Student: The target is an NADPH-dependent FMN reductase-like domain-containing protein from Eggerthellaceae.

Target sequence: MGTWVVINGSPRLNGKCARIIRMLKMSIEQSYPEVNLVEYEVGCMDVSGCNGCEFCKTNDGCIIEDDMTQFIDDLDTAERVFLVSPIYFAGAPSQLKAVLDRLQPFFWPYLERRKRGEPLPAKRPLSLFVVGDGGDPHGYEPLVASVRSSMALAGFAIEETVPLIGIDRLKREHLGKWGVA

Starting minibinder: DDEETLEDLLEIFRQAAPHASRGIAFFLAKGIIYARPDPEFLEAFREVAESNDFSSEQIREVEQIYYDRAR

The two are predicted to dock like this:
């Protein structure tokens, strides 16, 4: 049975994204009990941002040794990804963005395939859940675009984006007091 | 679990289901009903199913999970 990856893109370990992750796990366990489910929380991962050094252009993988190594291995074998992310200033939280940027090693084989005129392999599905209070006047398209661009290189296409805007039990002004847009 | 968690799950389902594909909405409904066989979740599912053209087989499957779990 295949591997599915579930990613909590929030730096908060017990927030709304964690509740959505728990709901997804219940649904996966009910509908696909034989799936090997692998979970990642960007708030718990030891990941440095990409240095832009281009080591991965001429070598296998990134020179930085951290939690990205296992994460990339799991993406290589995954049949499906669920990504749950809050909206931070219309985009991804810095912790999630660091993970997405570290997918750069996938770019160079993709580029070579394009230069040879080879068709791209079929992409595997990613479901993106976007969590916010609805206060960002610029929406969340930068978050979606960042996920689309990076995960496409890893072999995934966004099958659907599920916005969960305004989903909380607290008033907007209460959450704004704590700095979450 | 507690009442706050149940209310969060209900709110999440009602907001996600109209925007998600029928496949994802059905997938979520099965998981939630199995874990929390609550009549409010069943009613929320029925409202979504009528609005989103769920098949009779899909509706029966969720309802059967509810009745099996609610005993």
């Amino acid at each position: 049975m295949g591997t599915w990856v579930v990613i909590n893109g929030s730096p908060r370990l017990n927030g709304k994204c964690a509740r959505i992750i728990r709901m997804l796990k219940m649904s996966i366990e009910q509908s696909y009990p034989e799936v090997n489910l692998v979970e990642y929380e960007v708030g718990c991962m030891d990941v440095s941002g990409c240095n832009g050094c281009e080591f991965c252009k001429t070598n296998d993988g990134c020179i930085i040794e951290d939690d990205m190594t296992q994460f990339i291995d799991d993406l290589d074998t995954a049949e499906r990804v669920f990504l749950v992310s809050p909206i931070y200033f219309a985009g991804a939280p810095s912790q999630l963005k660091a993970v997405l940027d570290r997918l750069q090693p996938f770019f160079w084989p993709y580029l070579e395939r394009r230069k040879r005129g080879e068709p791209l392999p079929a992409k595997r599905p990613l479901s993106l859940f976007v969590v916010g209070d609805g206060g960002d006047p610029h929406g969340y398209e930068p978050l979606v675009a960042s996920v689309r661009s990076s995960m496409a290189l890893a072999g995934f296409a966004i099958e659907e984006t599920v916005p969960l805007i305004g989903i909380d039990r607290l008033k907007r002004e209460h959450l704004g007091k704590w700095g979450v847009a | 679990d507690d009442e706050e968690t149940l209310e969060d799950l209900l709110e999440i389902f009602r907001q996600a289901a109209p925007h998600a594909s029928r496949g994802i909405a059905f997938f979520l409904a099965k998981g939630i009903i199995y874990a929390r066989p609550d009549p409010e979740f069943l009613e929320a599912f029925r409202e979504v199913a009528e609005s989103n053209d769920f098949s009779s087989e899909q509706i029966r499957e969720v309802e059967q999970i509810y009745y099996d779990r609610a005993r």

Tutor: All the structures and binding outcomes we discuss come from computation, not from measurement.

Student: The first step is I24L/G31L, in the binder's second helix. How does it fare?

Tutor: The starting design has no reliable placement on the target, so neither old residue has known contacts. The pair underperforms in silico. It too lacks a credible pose, leaving no structural explanation, and the start remains the incumbent.

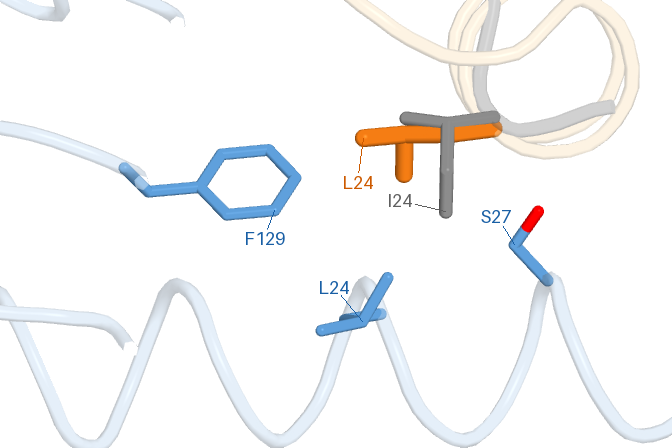
An overlay at I24L near target L24, S27 and F129, with the old side chain gray, the new one orange and target residues blue, as in all close-ups. The close-ups each come from a single predicted structure, whose polar contacts are dashed; the text counts only contacts that most of the models share.

Student: What about F27Y/L28I, in the same helix?

Tutor: Again, the old residues have no contacts to go on. These swaps are expected to reduce affinity and are dropped. With the binder still unplaced, we cannot say why.

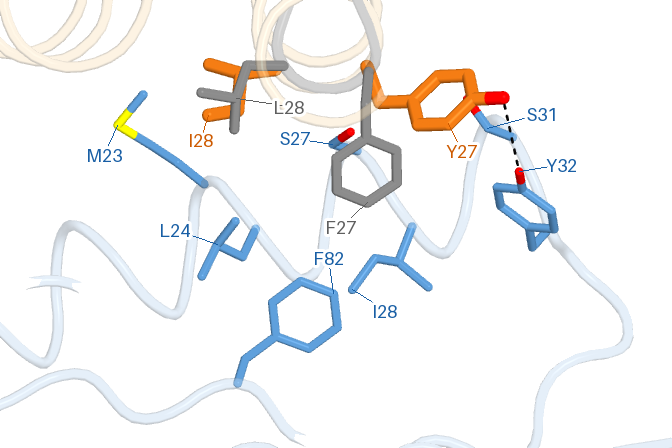
F27Y/L28I with target M23, L24, S27, I28, Y32 and F82.

Student: And D8E/K30F, with a swap in each of the first two helices?

Tutor: Neither D8 nor K30 has an identifiable partner. The variant ties with the incumbent in silico. A longer acid and an aromatic ring in place of lysine leave the pose unresolved, so neither is kept.

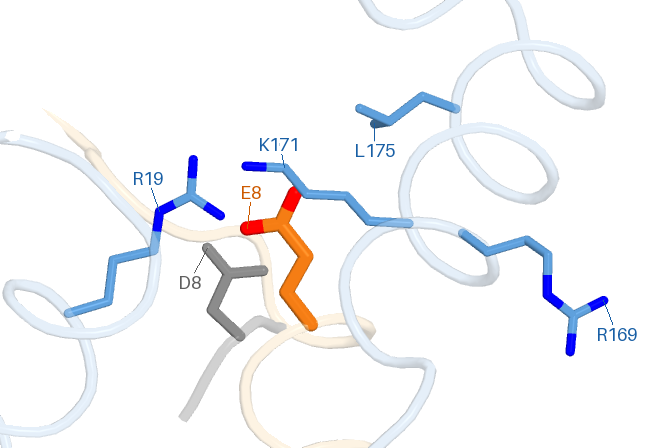
D8E with target R19, R169, K171 and L175.

Student: What does L9F/L28I do?

Tutor: What these leucines touch is likewise unknown. Predicted affinity hardly moves. Exchanging them for other hydrophobic residues yields no dependable pose, and the starting design stays.

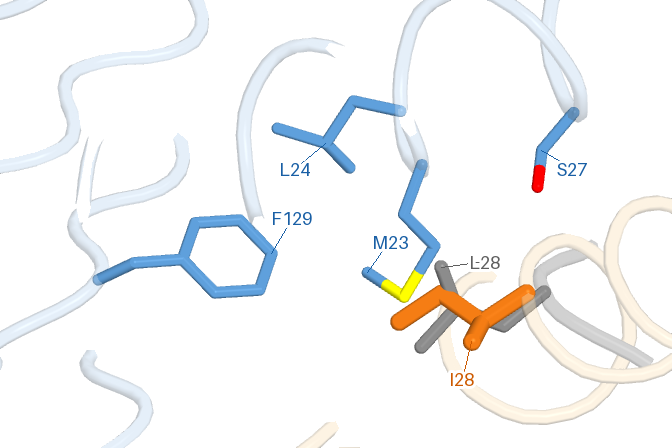
L28I with target M23, L24, S27 and F129.

Student: How about I24T on its own?

Tutor: I24, early in the second helix, has no established contacts. This swap outperforms the start in silico by a wide margin and becomes the incumbent. The binder now has a credible pose, with T24 packing against target E160 and hydrogen bonding to it. Threonine is branched like isoleucine but carries a hydroxyl, which probably suits this acidic neighbor better than pure hydrocarbon does.

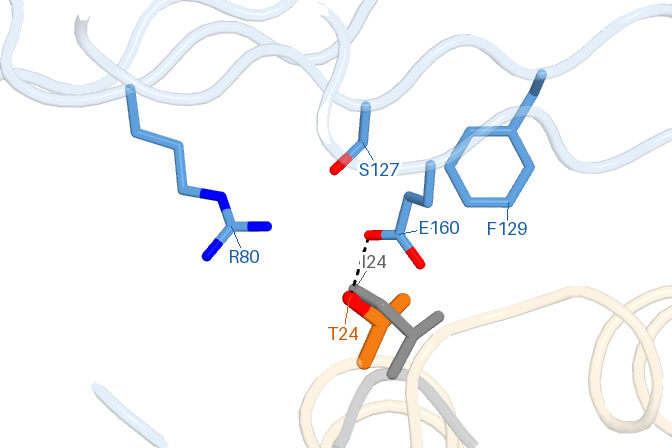
I24T with target R80, S127, F129 and E160.

Student: What happens with K30F alone?

Tutor: Binder K30 only grazes target Q30 and S31. The swap is expected to reduce affinity, so it is not kept. F30 packs against target S27 and Q30. Elsewhere, binder D1 gains a backbone hydrogen bond to target R19, and binder T24 and F27 reach target F129 and W4, respectively. But binder I12 and L28 both lose target M23. The new contacts may not repay that lost hydrophobic packing, a cost that could have been hidden earlier, when there was no pose to disturb.

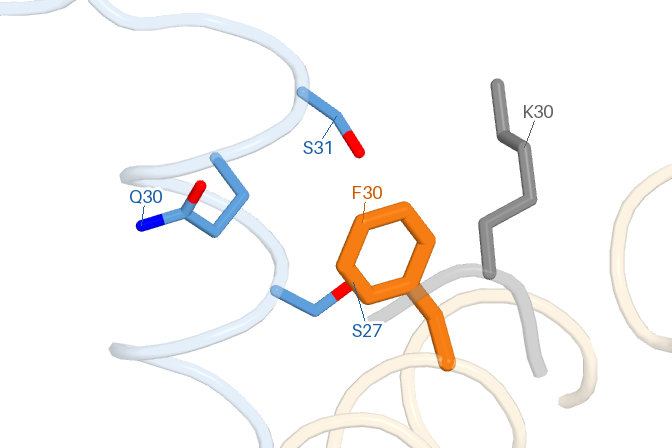
K30F with target S27, Q30 and S31.

Student: Next is Q15V/G31M. What do those positions touch?

Tutor: Binder Q15, in the first helix, rests on target L164 and hydrogen bonds to the backbone of I165. Binder G31 just brushes target M26, S27 and Q30. The pair underperforms badly in silico and is discarded. No reliable pose survives. Valine cannot make glutamine's side-chain hydrogen bond, and methionine may crowd the space at 31, but we cannot separate their effects.

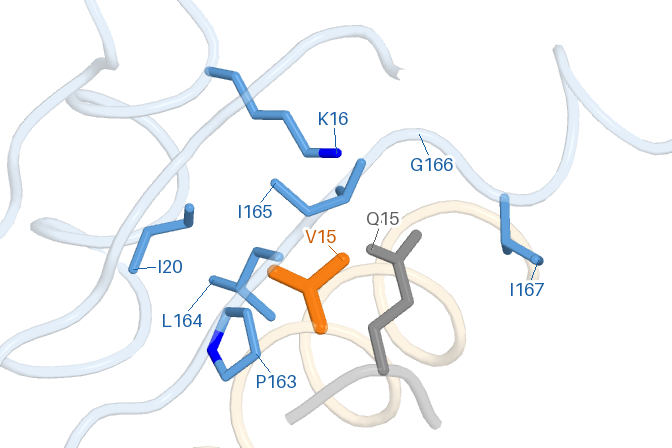
An overlay at Q15V near target I20, P163, L164, I165 and I167.

Student: How does E11A/H19Y, in the first helix, compare?

Tutor: Binder E11 has no consistent partner, while H19 lies against target V162 and P163. Together the swaps are expected to enhance affinity, and both join the incumbent. Y19 keeps the same partners, A11 lightly touches target I167, and binder D8 gains a salt bridge to target K171. Tyrosine may cover the hydrophobic strand better, while alanine favors a helix and removes a charge near I167. Either or both could be responsible.

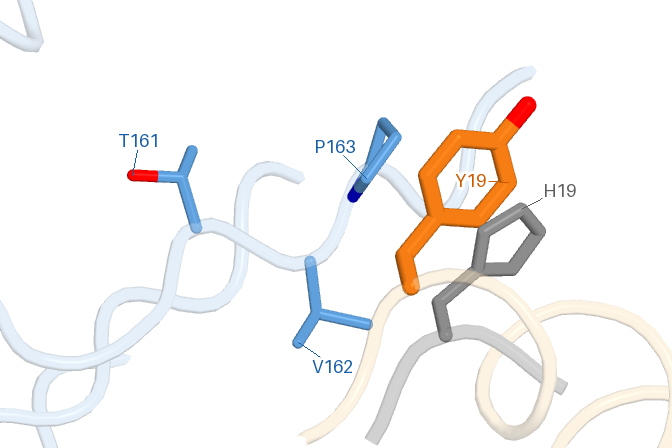
H19Y with target T161, V162 and P163.

Student: And A20G, in the loop after that helix?

Tutor: Binder A20 makes only glancing contact with target E160 and V162. Predicted affinity falls sharply, so alanine stays. The variant cannot be placed with confidence. Such light contacts hardly explain that, but glycine may loosen the loop leading toward T24.

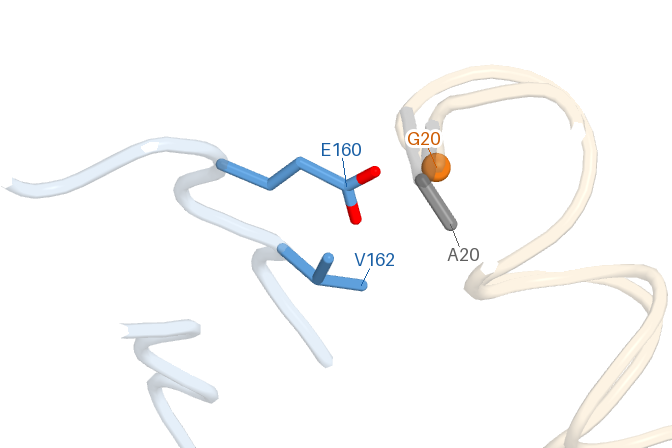
A20G with target E160 and V162.

Student: What comes of Q15V/L28Q?

Tutor: Binder Q15 now hydrogen bonds to the backbone of target P163 and I165 and rests on L164, while binder L28 packs against target M23. In silico, this variant greatly underperforms the incumbent and is set aside. Its pose is unresolved. Glutamine at 28 plausibly makes a poor partner for methionine. Valine at 15, short and unfavorable in helices, is also suspect, though neither of its appearances isolates it.

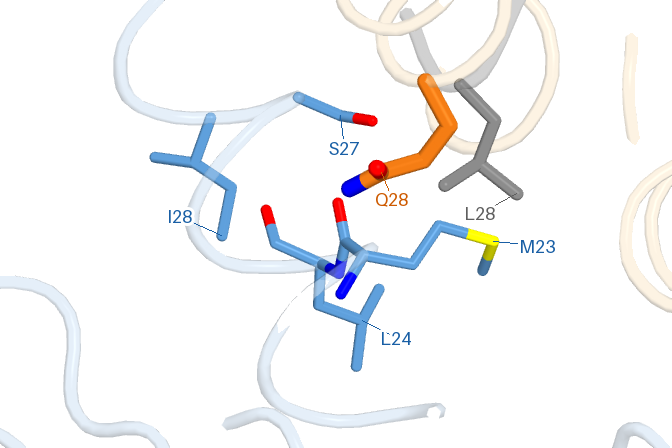
An overlay at L28Q near target M23, L24, S27 and I28.

Student: What does the single methyl group of G31A do?

Tutor: Binder G31 sits at the edge of contact with target M26, S27 and Q30. The swap is expected to reduce affinity greatly, and glycine is retained. A31 presses against target S27, and binder I32 loses target M23. The helices probably approach so closely that even a methyl pushes them apart. That also fits the losses in the pairs containing leucine or methionine here.

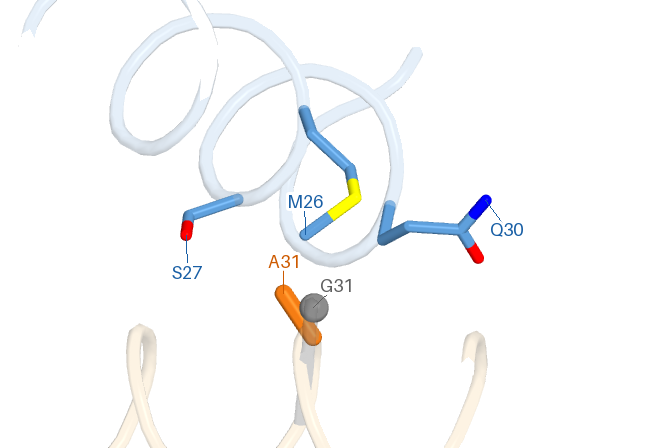
G31A with target M26, S27 and Q30.

Student: And next door, I32W?

Tutor: Binder I32 leans on target M23. Tryptophan underperforms in silico, leaving the incumbent in place. W32 still packs against M23, and binder E4 now touches that methionine too. The contacts give no clear reason, although the large ring may fit less comfortably.

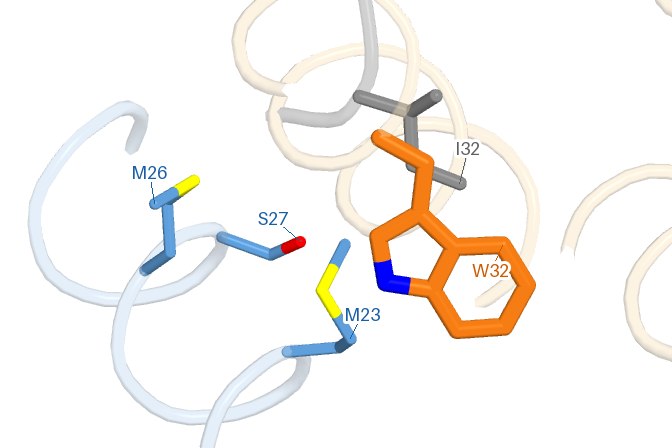
I32W with target M23, M26 and S27.

Student: Back in the loop, what about A20R?

Tutor: The alanine, as before, scarcely touches target E160 and V162. A steep drop in affinity is predicted, and the swap is rejected. Arginine might seem a natural partner for E160, but no trustworthy pose emerges. Taken with the glycine result, this suggests that the loop needs a residue that is small without being too flexible.

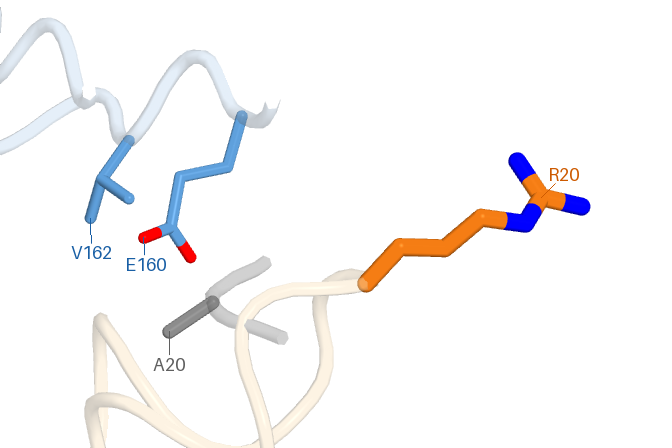
An overlay at A20R near target E160 and V162.

Student: How does D8E do by itself?

Tutor: Binder D8 forms salt bridges with target R19 and K171, while lying near the like-charged D168. The variant runs level with the incumbent in silico, so D8 remains. E8 packs against R19 and keeps that salt bridge, but no longer pairs with K171 or sits close to D168. The gains and losses may cancel.

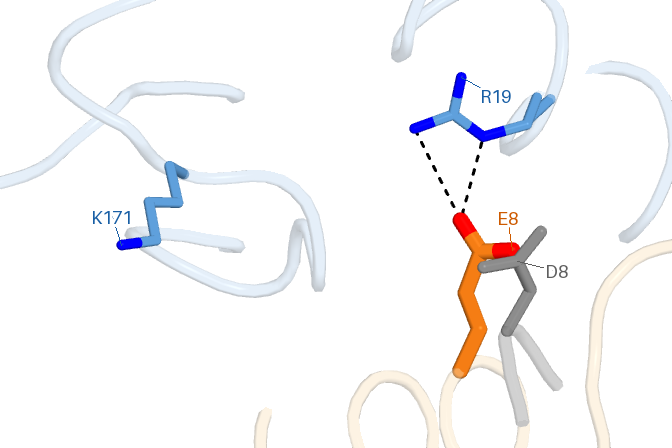
D8E with target R19 and K171.

Student: And E7A/Q15L, in the first helix?

Tutor: Binder E7 only skims target K171 and L175. Binder Q15 packs on target L164 and hydrogen bonds to the backbone of P163 and I165. The pair outperforms the incumbent in silico, and both swaps are kept. A7 nestles against target K171, H174 and L175, while L15 contacts target L164, I167 and L170. Binder A11 also reaches target L170, and binder D8 gains packing on target R19 but loses its salt bridge to K171. Broader hydrophobic contact probably outweighs the lost polar bonds. Leucine reaches farther than valine and suits a helix better, though we cannot divide the credit between L15 and A7.

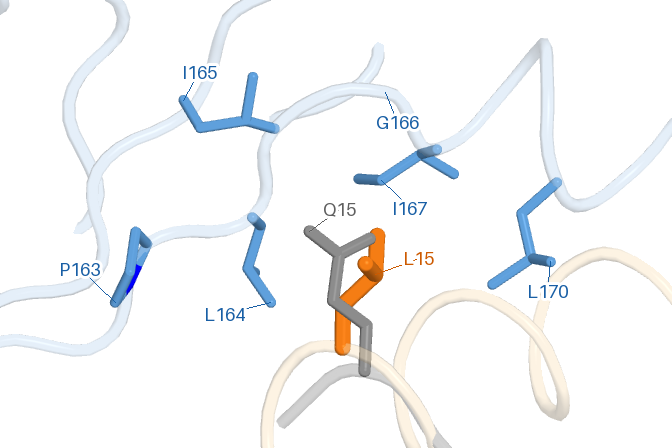
Q15L with target P163, L164, I165, I167 and L170.

Student: Which design comes out best overall?

Tutor: That one, carrying E7A/E11A/Q15L/H19Y/I24T. It far outperforms the start in silico and has a confidently predicted interface.

Final sequence: DDEETLADLLAIFRLAAPYASRGTAFFLAKGIIYARPDPEFLEAFREVAESNDFSSEQIREVEQIYYDRAR

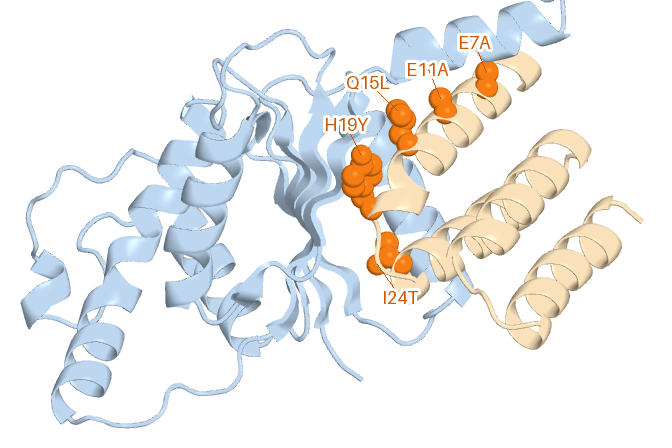
The final complex, with the target pale blue, the binder pale orange and side chains that differ from the start as orange spheres.

Student: So what does this target want from a binder?

Tutor: The predictions favor a largely hydrophobic interface with a few well-placed polar groups. The clearest preference is threonine at binder position 24, which joins binder S21 in hydrogen bonding to target E160.

On the binder's first helix, they favor small A7 and A11 against the target stretch from I167 to L175, L15 in the patch formed by target L164, I167 and L170, and aromatic Y19 over target V162 and P163. Those residues arrived in pairs, so their individual worth is uncertain. Either acid at binder position 8 can pair with target R19.

Target M23 gathers the binder's aliphatic L9, I12, L28 and I32, while binder F27 packs against target S27, I28, Y32 and F82.

The predictions argue against adding a side chain at binder position 31, glycine or arginine at 20, phenylalanine at 30 and tryptophan at 32. With less certainty, they discourage valine at 15 and glutamine at 28. A new contact seems a poor trade when it costs packing around target M23.